The target was an HPt (histidine phosphotransfer) domain-containing protein from Chitinophaga. The binding site lay across several of its helices and a short loop, a surface mixing greasy and aromatic side chains with polar ones.

Target sequence: MISIPFDERLDTAILNRVYAGNAQYAEHIFAHYLEGIDQYLTQITVSMKNCDYKQGAITSHLLVNWMNGVGLTELQPILKTMEEQFQQGKKEDLPQSLAALTAAEKEKRPIVEAQHIRLQELLSMR

The starting binder, a helical minibinder of 63 residues: DDDEERFVQILILMLISIVKRVKKKTKDPEEVKKEIKEAVKFVKSVGKDGINDEEIKELLKLV

Here is the predicted structure of the unmutated complex.
């Protein structure tokens, strides 16, 4: 059994369960997250500004799964709060939740980047 | 329950993402079919009883 060395600052339990040692699939998902995260955050911002609550809720829900897929499960409460705020049309609360999400993701992104490089290095050693 | 649903949702999202990448990157139709089959097999192996074959078929039609 080949084990992927996941950074302990990520949720290694979910990562080990999802990927089950498949470094190629893990690398693909980490790459996708890093390539797309800014666009997803922009989509939430635009949905908030346009009062497009259905799209905002959909994007927030999708982001829960992507962030869990890179082991950022600690951000799930912020995203679930935002999804609920979109569903309920609570325009006044959304800017604060989005700022909290953005700040938390900015703090964690270097960890995801380092893990992605480690996955690429692991794959190149084969 | 919610943790298991979350786990399954991550697996489905991963499968869709891999299939889209394979179809974009790989030009040989037989190699595309092989890689998709392998990805489906992996997801079913990890997800066990939580993965519905009919749901996978429907999702793959949309990708």
């Amino acid at each position: 059994m080949i084990s992927i060395p996941f950074d302990e600052r990520l949720d290694t339990a979910i990562l080990n369960r999802v990927y089950a040692g498949n470094a190629q699939y893990a690398e693909h998902i980490f790459a996708h997250y890093l390539e797309g995260i800014d666009q997803y955050l922009t989509q939430i911002t635009v949905s908030m500004k346009n009062c497009d609550y259905k799209q905002g809720a959909i994007t927030s829900h999708l982001l829960v799964n992507w962030m869990n897929g890179v082991g950022l499960t600690e951000l799930q409460p912020i995203l679930k709060t935002m999804e609920e705020q979109f569903q309920q049309g609570k325009k006044e609360d959304l800017p604060q939740s989005l700022a909290a999400l953005t700040a938390a993701e900015k703090e964690k992104r270097p960890i995801v980047e380092a893990q992605h490089i480690r996955l690429q290095e692991l794959l190149s050693m084969r | 329950d919610d943790d298991e649903e979350r786990f399954v949702q991550i697996l489905i999202l991963m499968l869709i993402s891999i299939v889209k990448r394979v179809k974009k990157k790989t030009k040989d139709p037989e190699e595309v079919k092989k890689e998709i089959k392998e990805a489906v097999k992996f997801v079913k192996s990890v997800g066990k009883d939580g993965i519905n074959d009919e749901e996978i078929k429907e999702l793959l039609k949309l990708v």

All structures and binding effects described here were computed, and none was measured. Each variant was made from, and compared with, the best design up to that point, called the parent.

## Variant 1: positions 42 and 46

Changing phenylalanine 42 to isoleucine and valine 46 to tryptophan in the binder's second helix greatly weakened predicted binding. Phe42 had rested against the target's Tyr19, Ala20, Asn22 and Tyr25, while Val46 only grazed the surface nearby. The variant could not be placed reliably on the target. Losing a broad ring or crowding in a larger one could each have been responsible.

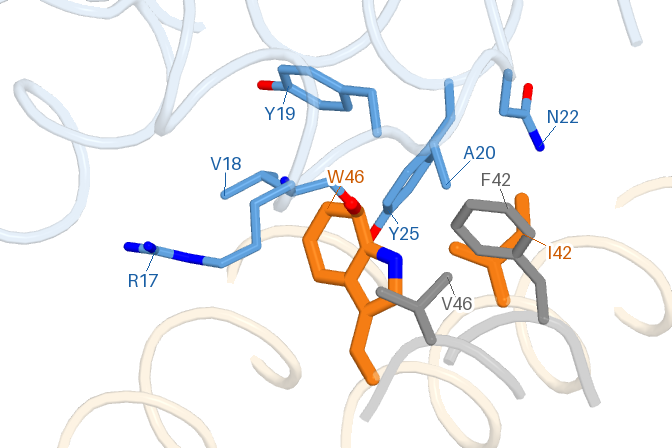
Phenylalanine 42 to isoleucine and valine 46 to tryptophan near target Val18, Tyr19 and Tyr25, with old side chains gray, new ones orange and target residues blue. Throughout, dashed lines are the polar contacts of just the one model drawn; only those that persist from model to model count as bonds in the text.

## Variant 2: positions 4 and 9

Glutamate 4 to aspartate with glutamine 9 to phenylalanine, both in the first helix, was predicted to reduce affinity sharply. Glu4 had formed a salt bridge with target Arg17, and Gln9 had brushed target Asn65. Aspartate has less reach and phenylalanine removes a polar group, but with no trustworthy bound structure, neither explanation could be checked.

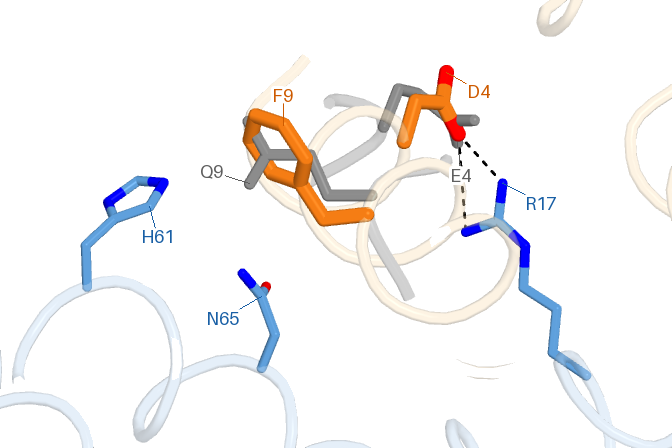
Glutamate 4 to aspartate and glutamine 9 to phenylalanine, with target Arg17, His61 and Asn65.

## Variant 3: positions 9 and 39

With glutamine 9 to isoleucine and alanine 39 to asparagine, predicted affinity fell steeply. The original residues had only skimmed the target, Gln9 at Asn65 and Ala39 at Tyr25. Again no dependable complex emerged, and such faint contacts did not explain so large a loss.

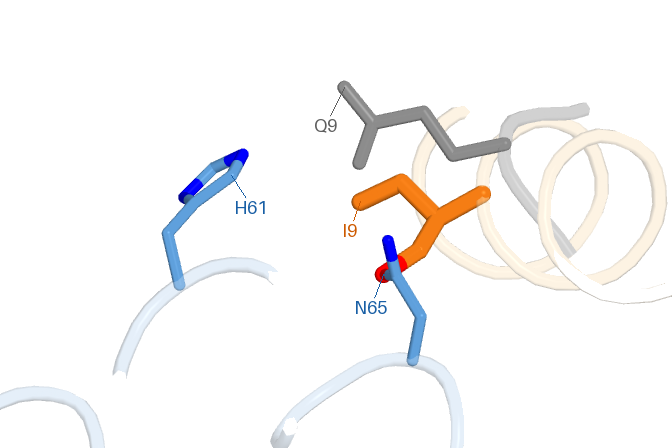
Glutamine 9 to isoleucine beside target His61 and Asn65.

## Variant 4: positions 17 and 39

After serine 17 to valine and alanine 39 to leucine, the modelled interaction benefited greatly. Ser17 had hydrogen-bonded to target His28, whereas valine nestled against target Ile29 and His32. Leu39 lay against target Tyr25 and hydrogen-bonded to it through the binder's backbone.

Binder Arg21 also gained a salt bridge to target Glu35, although binder Leu11 and Leu13 lost touch with target Val18 and Asn65, respectively. Burying more nonpolar surface probably helped, but the credit could not be divided. Both edits were carried forward in the new parent.

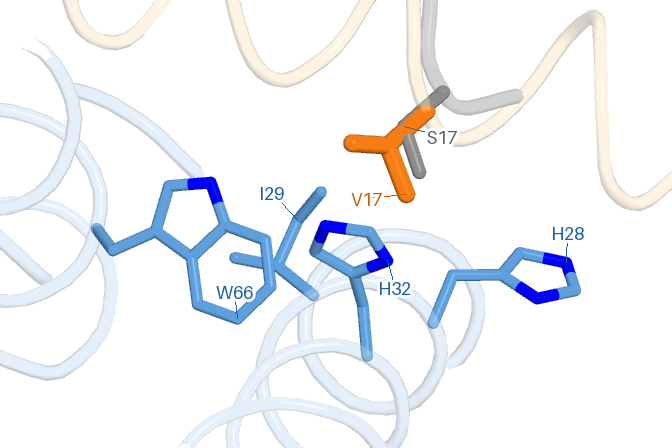
Serine 17 to valine among target His28, Ile29, His32 and Trp66.

## Variant 5: positions 7 and 46

Phenylalanine 7 to alanine with valine 46 to aspartate yielded a binder predicted to grip less firmly. Phe7 had covered target Ile14, Arg17 and Val18, but alanine reached only Arg17. Asp46 gave up valine's contact with target Val18, which binder Met14 lost too. Uncovering this greasy patch was a likely cause.

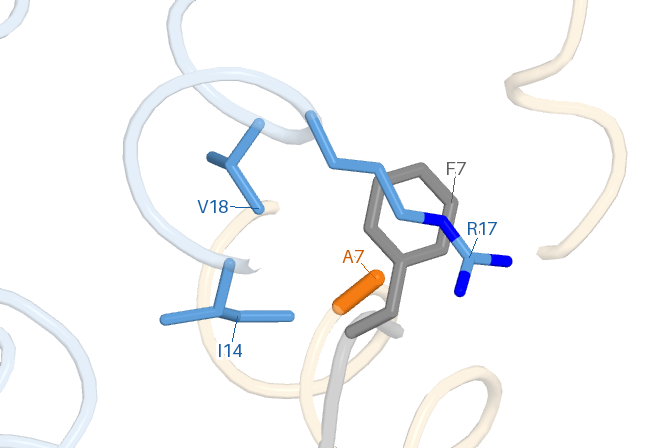
Phenylalanine 7 to alanine, with target Ile14, Arg17 and Val18.

## Variant 6: positions 39 and 46

Leucine 39 to phenylalanine and valine 46 to tyrosine were expected to weaken the complex considerably. Phe39 kept leucine's interactions with target Tyr25, and Tyr46 traded nonpolar contact with target Val18 for a hydrogen bond to its backbone.

In the first helix, Leu13 and Val17 gained contacts, but Phe7, Met14 and Ile18 parted from the target's Ile14, Val18 and His28, respectively. The added bulk may have shifted how the binder sat.

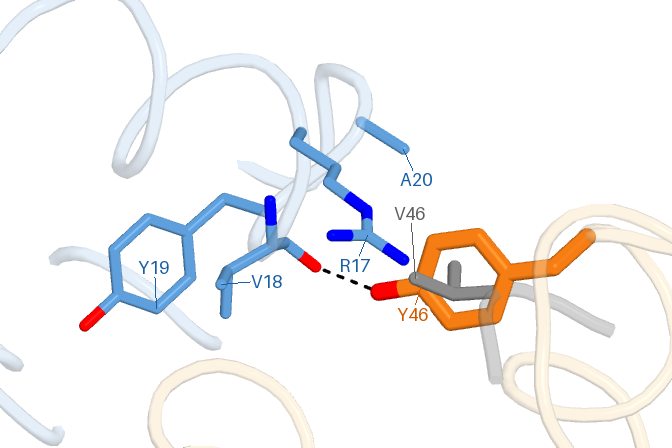
Valine 46 to tyrosine beside target Arg17, Val18, Tyr19 and Ala20.

## Variant 7: positions 2 and 9

Changing aspartate 2 to glutamate and glutamine 9 to asparagine in the binder strengthened predicted binding. Asp2 had made no lasting contact, while Glu2 hydrogen-bonded to target Gln76, plausibly thanks to its extra methylene. Asn9 leaned on target Asn65 just as glutamine had in the parent. The new bond was the visible difference, though its effect was not isolated. This variant became the parent.

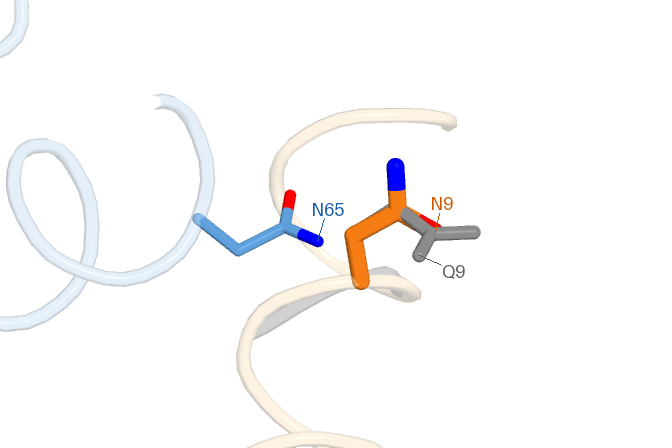
Glutamine 9 to asparagine next to target Asn65.

## Variant 8: positions 14 and 42

Methionine 14 to glutamine with phenylalanine 42 to histidine was predicted to reduce affinity heavily. Gln14 hydrogen-bonded to target Tyr19 but lost methionine's contact with target Val18. His42 hydrogen-bonded to target Asn22 and the Val18 backbone, while leaving Ala20. Elsewhere, binder Glu2 lost its bond to target Gln76.

Polar groups must shed water to enter an interface, and the new bonds probably failed to repay that cost.

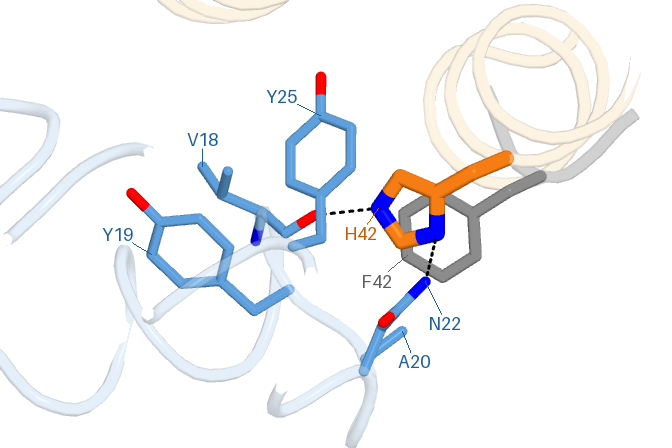
Phenylalanine 42 to histidine, with target Val18, Tyr19, Asn22 and Tyr25.

## Variant 9: positions 50 and 59

With glycine 50 to leucine and leucine 59 to valine, computed affinity increased. Position 50, in a binder loop, went from no stable contact to grazing target Arg17. Position 59, in the third helix, stayed clear of the target throughout. The contacts did little to explain the gain, which may have come from within the binder's fold. Both edits passed into the next parent.

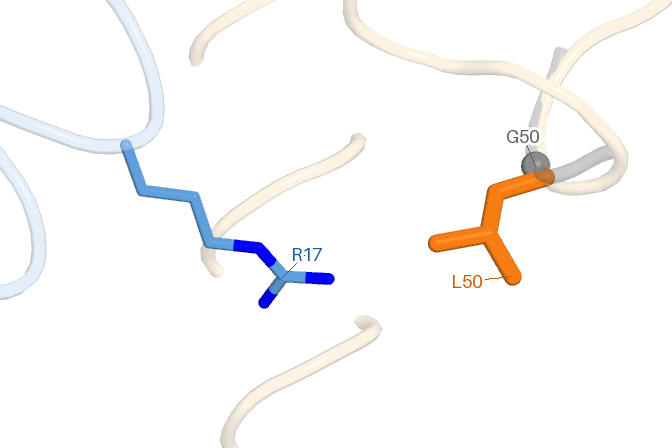
Glycine 50 to leucine near target Arg17.

## Variant 10: positions 2 and 10

After glutamate 2 to glutamine and isoleucine 10 to histidine, the predicted interaction suffered badly. Gln2 dropped the bond to target Gln76. Ile10 had fitted among target Ile14, Val18, Asn68 and Gly69; histidine hydrogen-bonded to target Tyr19 but abandoned Ile14 and Asn68. Binder Arg6 and Phe7 also lost contacts. A polar ring seemed a poor match for this largely nonpolar niche, though either edit could have contributed.

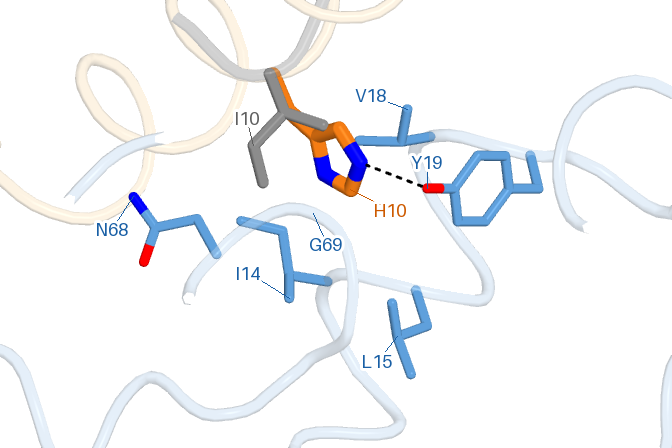
Isoleucine 10 to histidine among target Ile14, Val18, Tyr19, Asn68 and Gly69.

## Variant 11: positions 6 and 50

Arginine 6 to asparagine with leucine 50 to lysine yielded a binder predicted to grip about as firmly as the parent. Arg6 had lain along target Asn68 and hydrogen-bonded to Gln76; asparagine bonded to both. Lys50 lost leucine's faint contact with target Arg17. Apparently neither arginine's charge nor that contact was essential. The parent was retained.

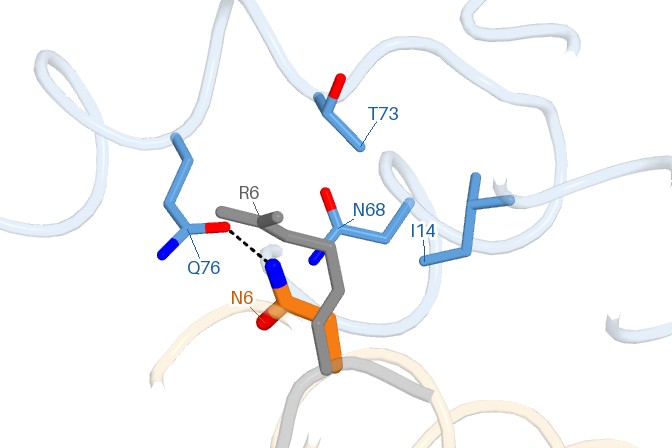
Arginine 6 to asparagine, with target Asn68, Thr73 and Gln76.

## Variant 12: positions 6 and 18

Arginine 6 to glutamate and isoleucine 18 to phenylalanine were expected to weaken the complex substantially. Glu6 still bonded to target Gln76 but left Asn68, and binder Glu2 lost its own bond to Gln76. Phe18 kept isoleucine's contacts with target Tyr25 and His28 but missed Ile29. Repulsion within the binder's already acidic tip, or an ill-fitting ring, could have been the cause.

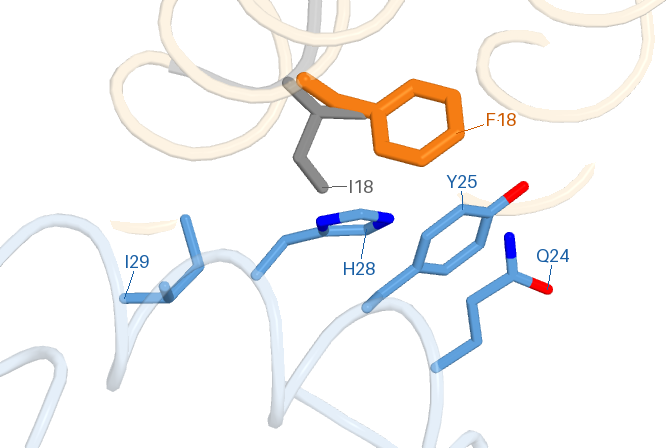
Isoleucine 18 to phenylalanine against target Tyr25, His28 and Ile29.

## Variant 13: positions 3 and 9

Changing aspartate 3 to glutamate and asparagine 9 to valine in the binder weakened predicted binding. Glu3 lost aspartate's slight contact with target Arg17, while Val9 sat closer against target Asn65 than asparagine had in this parent. These small changes left the decline unexplained, although every variant with a nonpolar residue at position 9 had fared poorly.

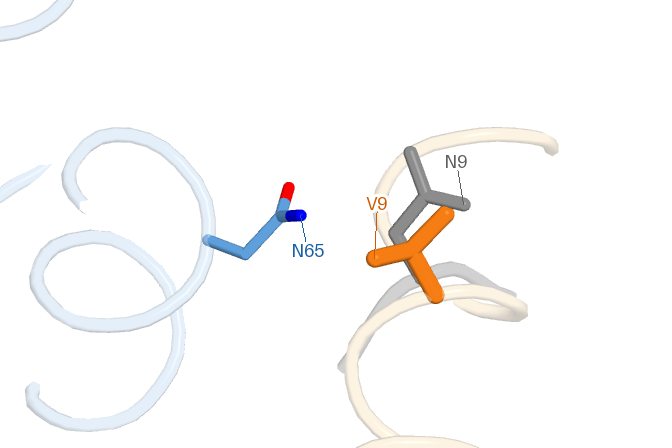
Asparagine 9 to valine beside target Asn65.

## Variant 14: positions 39 and 42

Leucine 39 to isoleucine with phenylalanine 42 to tryptophan was predicted to reduce affinity markedly. Ile39 still touched target Tyr25 but lacked the backbone hydrogen bond. Trp42 lost phenylalanine's contact with target Tyr19, and binder Ile18 slipped off target Ile29. Both replacements were hydrophobic, suggesting that shape mattered here as well as greasiness.

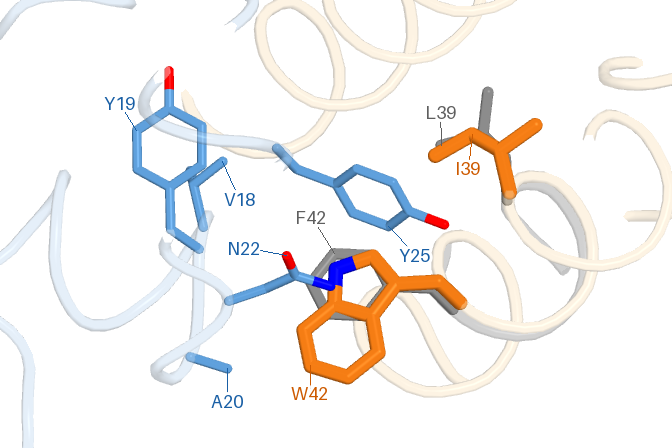
Leucine 39 to isoleucine and phenylalanine 42 to tryptophan around target Tyr19, Ala20, Asn22 and Tyr25.

## Variant 15: positions 13 and 46

With leucine 13 to methionine and valine 46 to isoleucine, predicted affinity was roughly maintained. Met13 exchanged leucine's contact with target Trp66 for Ile29 and Asn65. Ile46 only skimmed target Arg17, Val18 and Ala20, where valine had rested on Val18. Both positions seemed to tolerate a similarly sized nonpolar residue, and the parent stayed.

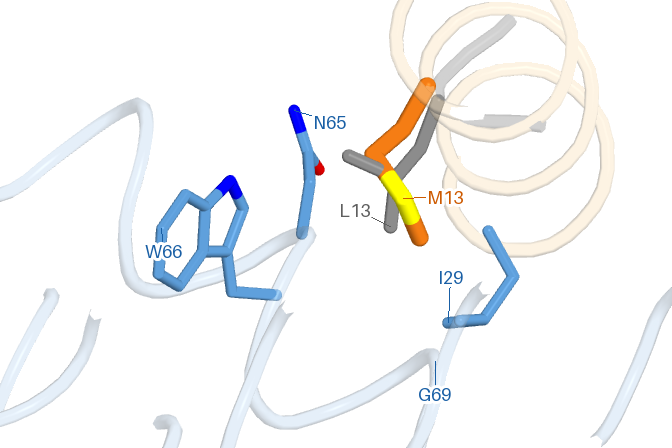
Leucine 13 to methionine, with target Ile29, Asn65 and Trp66.

## Variant 16: positions 7 and 42

After phenylalanine 7 to tryptophan and phenylalanine 42 to arginine, the modelled interaction suffered severely. The original rings had covered the target's Ile14, Arg17 and Val18, and its surface around Tyr19 and Tyr25, respectively. No convincing bound arrangement was found. Extra bulk at 7 or a charge against the target's tyrosines might have spoiled the fit.

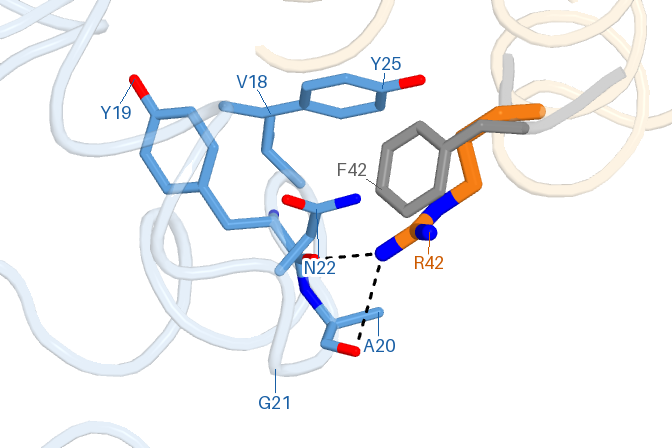
Phenylalanine 42 to arginine near target Tyr19, Ala20, Asn22 and Tyr25.

## Variant 17: positions 7 and 37

Phenylalanine 7 to valine with lysine 37 to glutamate yielded a binder expected to hold on about as well. Val7 lost target Ile14 but kept Arg17 and, unlike the earlier alanine, Val18. Position 37, in the second helix, never engaged the target steadily.

Binder Glu4 lost its salt bridge to target Arg17, perhaps offset by binder Val46, which now touched that arginine and bonded to it through its own backbone. The parent was unchanged.

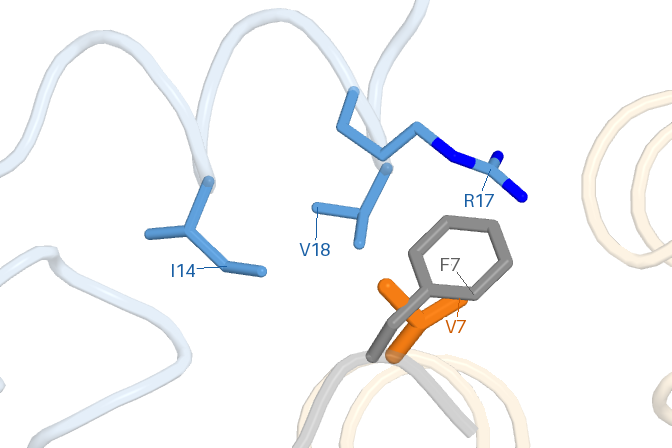
Phenylalanine 7 to valine, with target Ile14, Arg17 and Val18.

## Variant 18: positions 10 and 14

Isoleucine 10 to leucine and methionine 14 to leucine were expected to leave the complex about as strong. Leu10 kept target Ile14, Val18 and Asn68, losing only Gly69. Leu14 kept target Tyr19 and Ile29 and swapped Tyr25 for Val18. Unlike the earlier polar replacements, these preserved a greasy face, which probably explained the tolerance. Neither was carried forward.

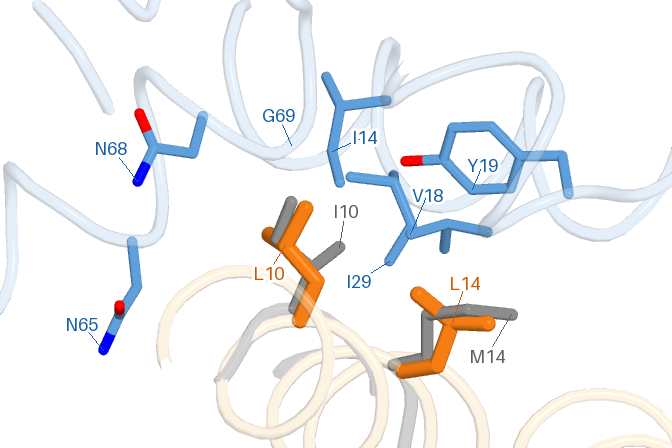
Isoleucine 10 to leucine and methionine 14 to leucine against target Ile14, Val18, Tyr19 and Ile29.

## Variant 19: positions 39 and 46

Changing leucine 39 to tyrosine and valine 46 to aspartate in the binder greatly weakened predicted binding. Tyr39 preserved the interactions with target Tyr25, but Asp46 left target Val18 and merely brushed Ala20. Binder Ile18 lost target Ile29, and new contacts from binder Leu13, Val17 and Lys48 did not compensate. A bulky ring at 39 and a charge near a greasy patch were both plausible culprits.

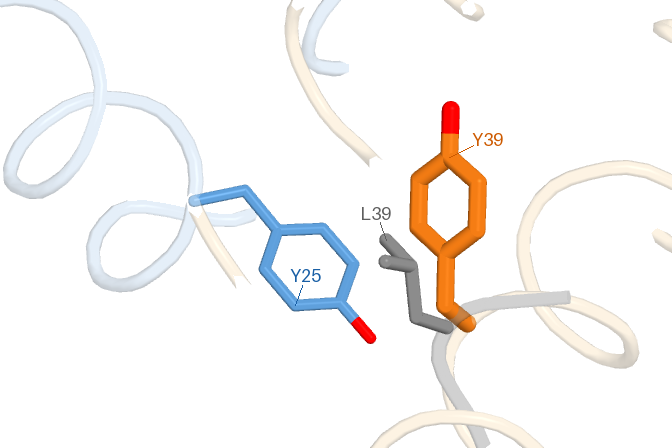
Leucine 39 to tyrosine beside target Tyr25.

## The best design

Variant 9 finished best, with a confidently modelled interface and far stronger predicted binding than the start. It carried aspartate 2 to glutamate, glutamine 9 to asparagine, serine 17 to valine, alanine 39 to leucine, glycine 50 to leucine and leucine 59 to valine.

Final sequence: DEDEERFVNILILMLIVIVKRVKKKTKDPEEVKKEIKELVKFVKSVGKDLINDEEIKEVLKLV

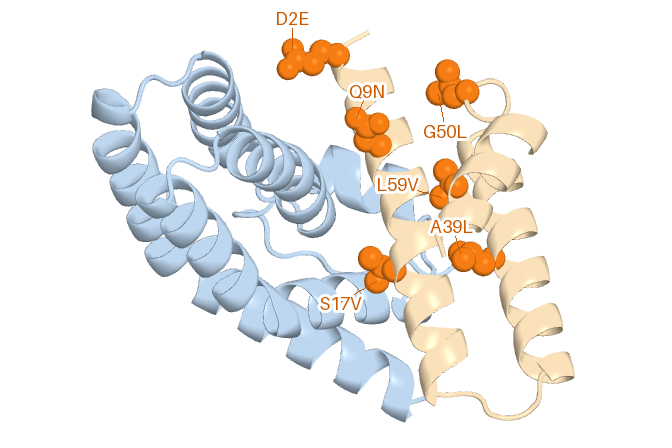
The whole final complex, with the target pale blue, the binder pale orange and side chains that differ from the start as orange spheres.

## What this target wanted

Because edits came in pairs, preferences at single positions remained inferences. The predictions favored a nonpolar stripe along the binder's first helix: phenylalanine or valine at 7, isoleucine or leucine at 10, leucine or methionine at 13 and 14, valine at 17 and isoleucine at 18. Together these covered the target's Ile14, Val18, Tyr19, Tyr25 and Ile29.

On the second helix, they favored Leu39 against target Tyr25, Phe42 across target Tyr19 and the adjoining loop, and valine or isoleucine at 46 near target Val18. Every variant that replaced Phe42 or Leu39 fared much worse.

Polar residues suited the rim: binder Glu2 and arginine or asparagine at 6 for target Gln76, asparagine at 9 near target Asn65, and binder Arg21 for target His28 and Glu35. The salt bridge from binder Glu4 to target Arg17 appeared replaceable.

The predictions argued against polar side chains at 10, 14 or 42, even when they added hydrogen bonds. They also disfavored larger rings at 7, 18, 39, 42 or 46, alanine at 7, acids at 6 or 46, and greasy residues at 9.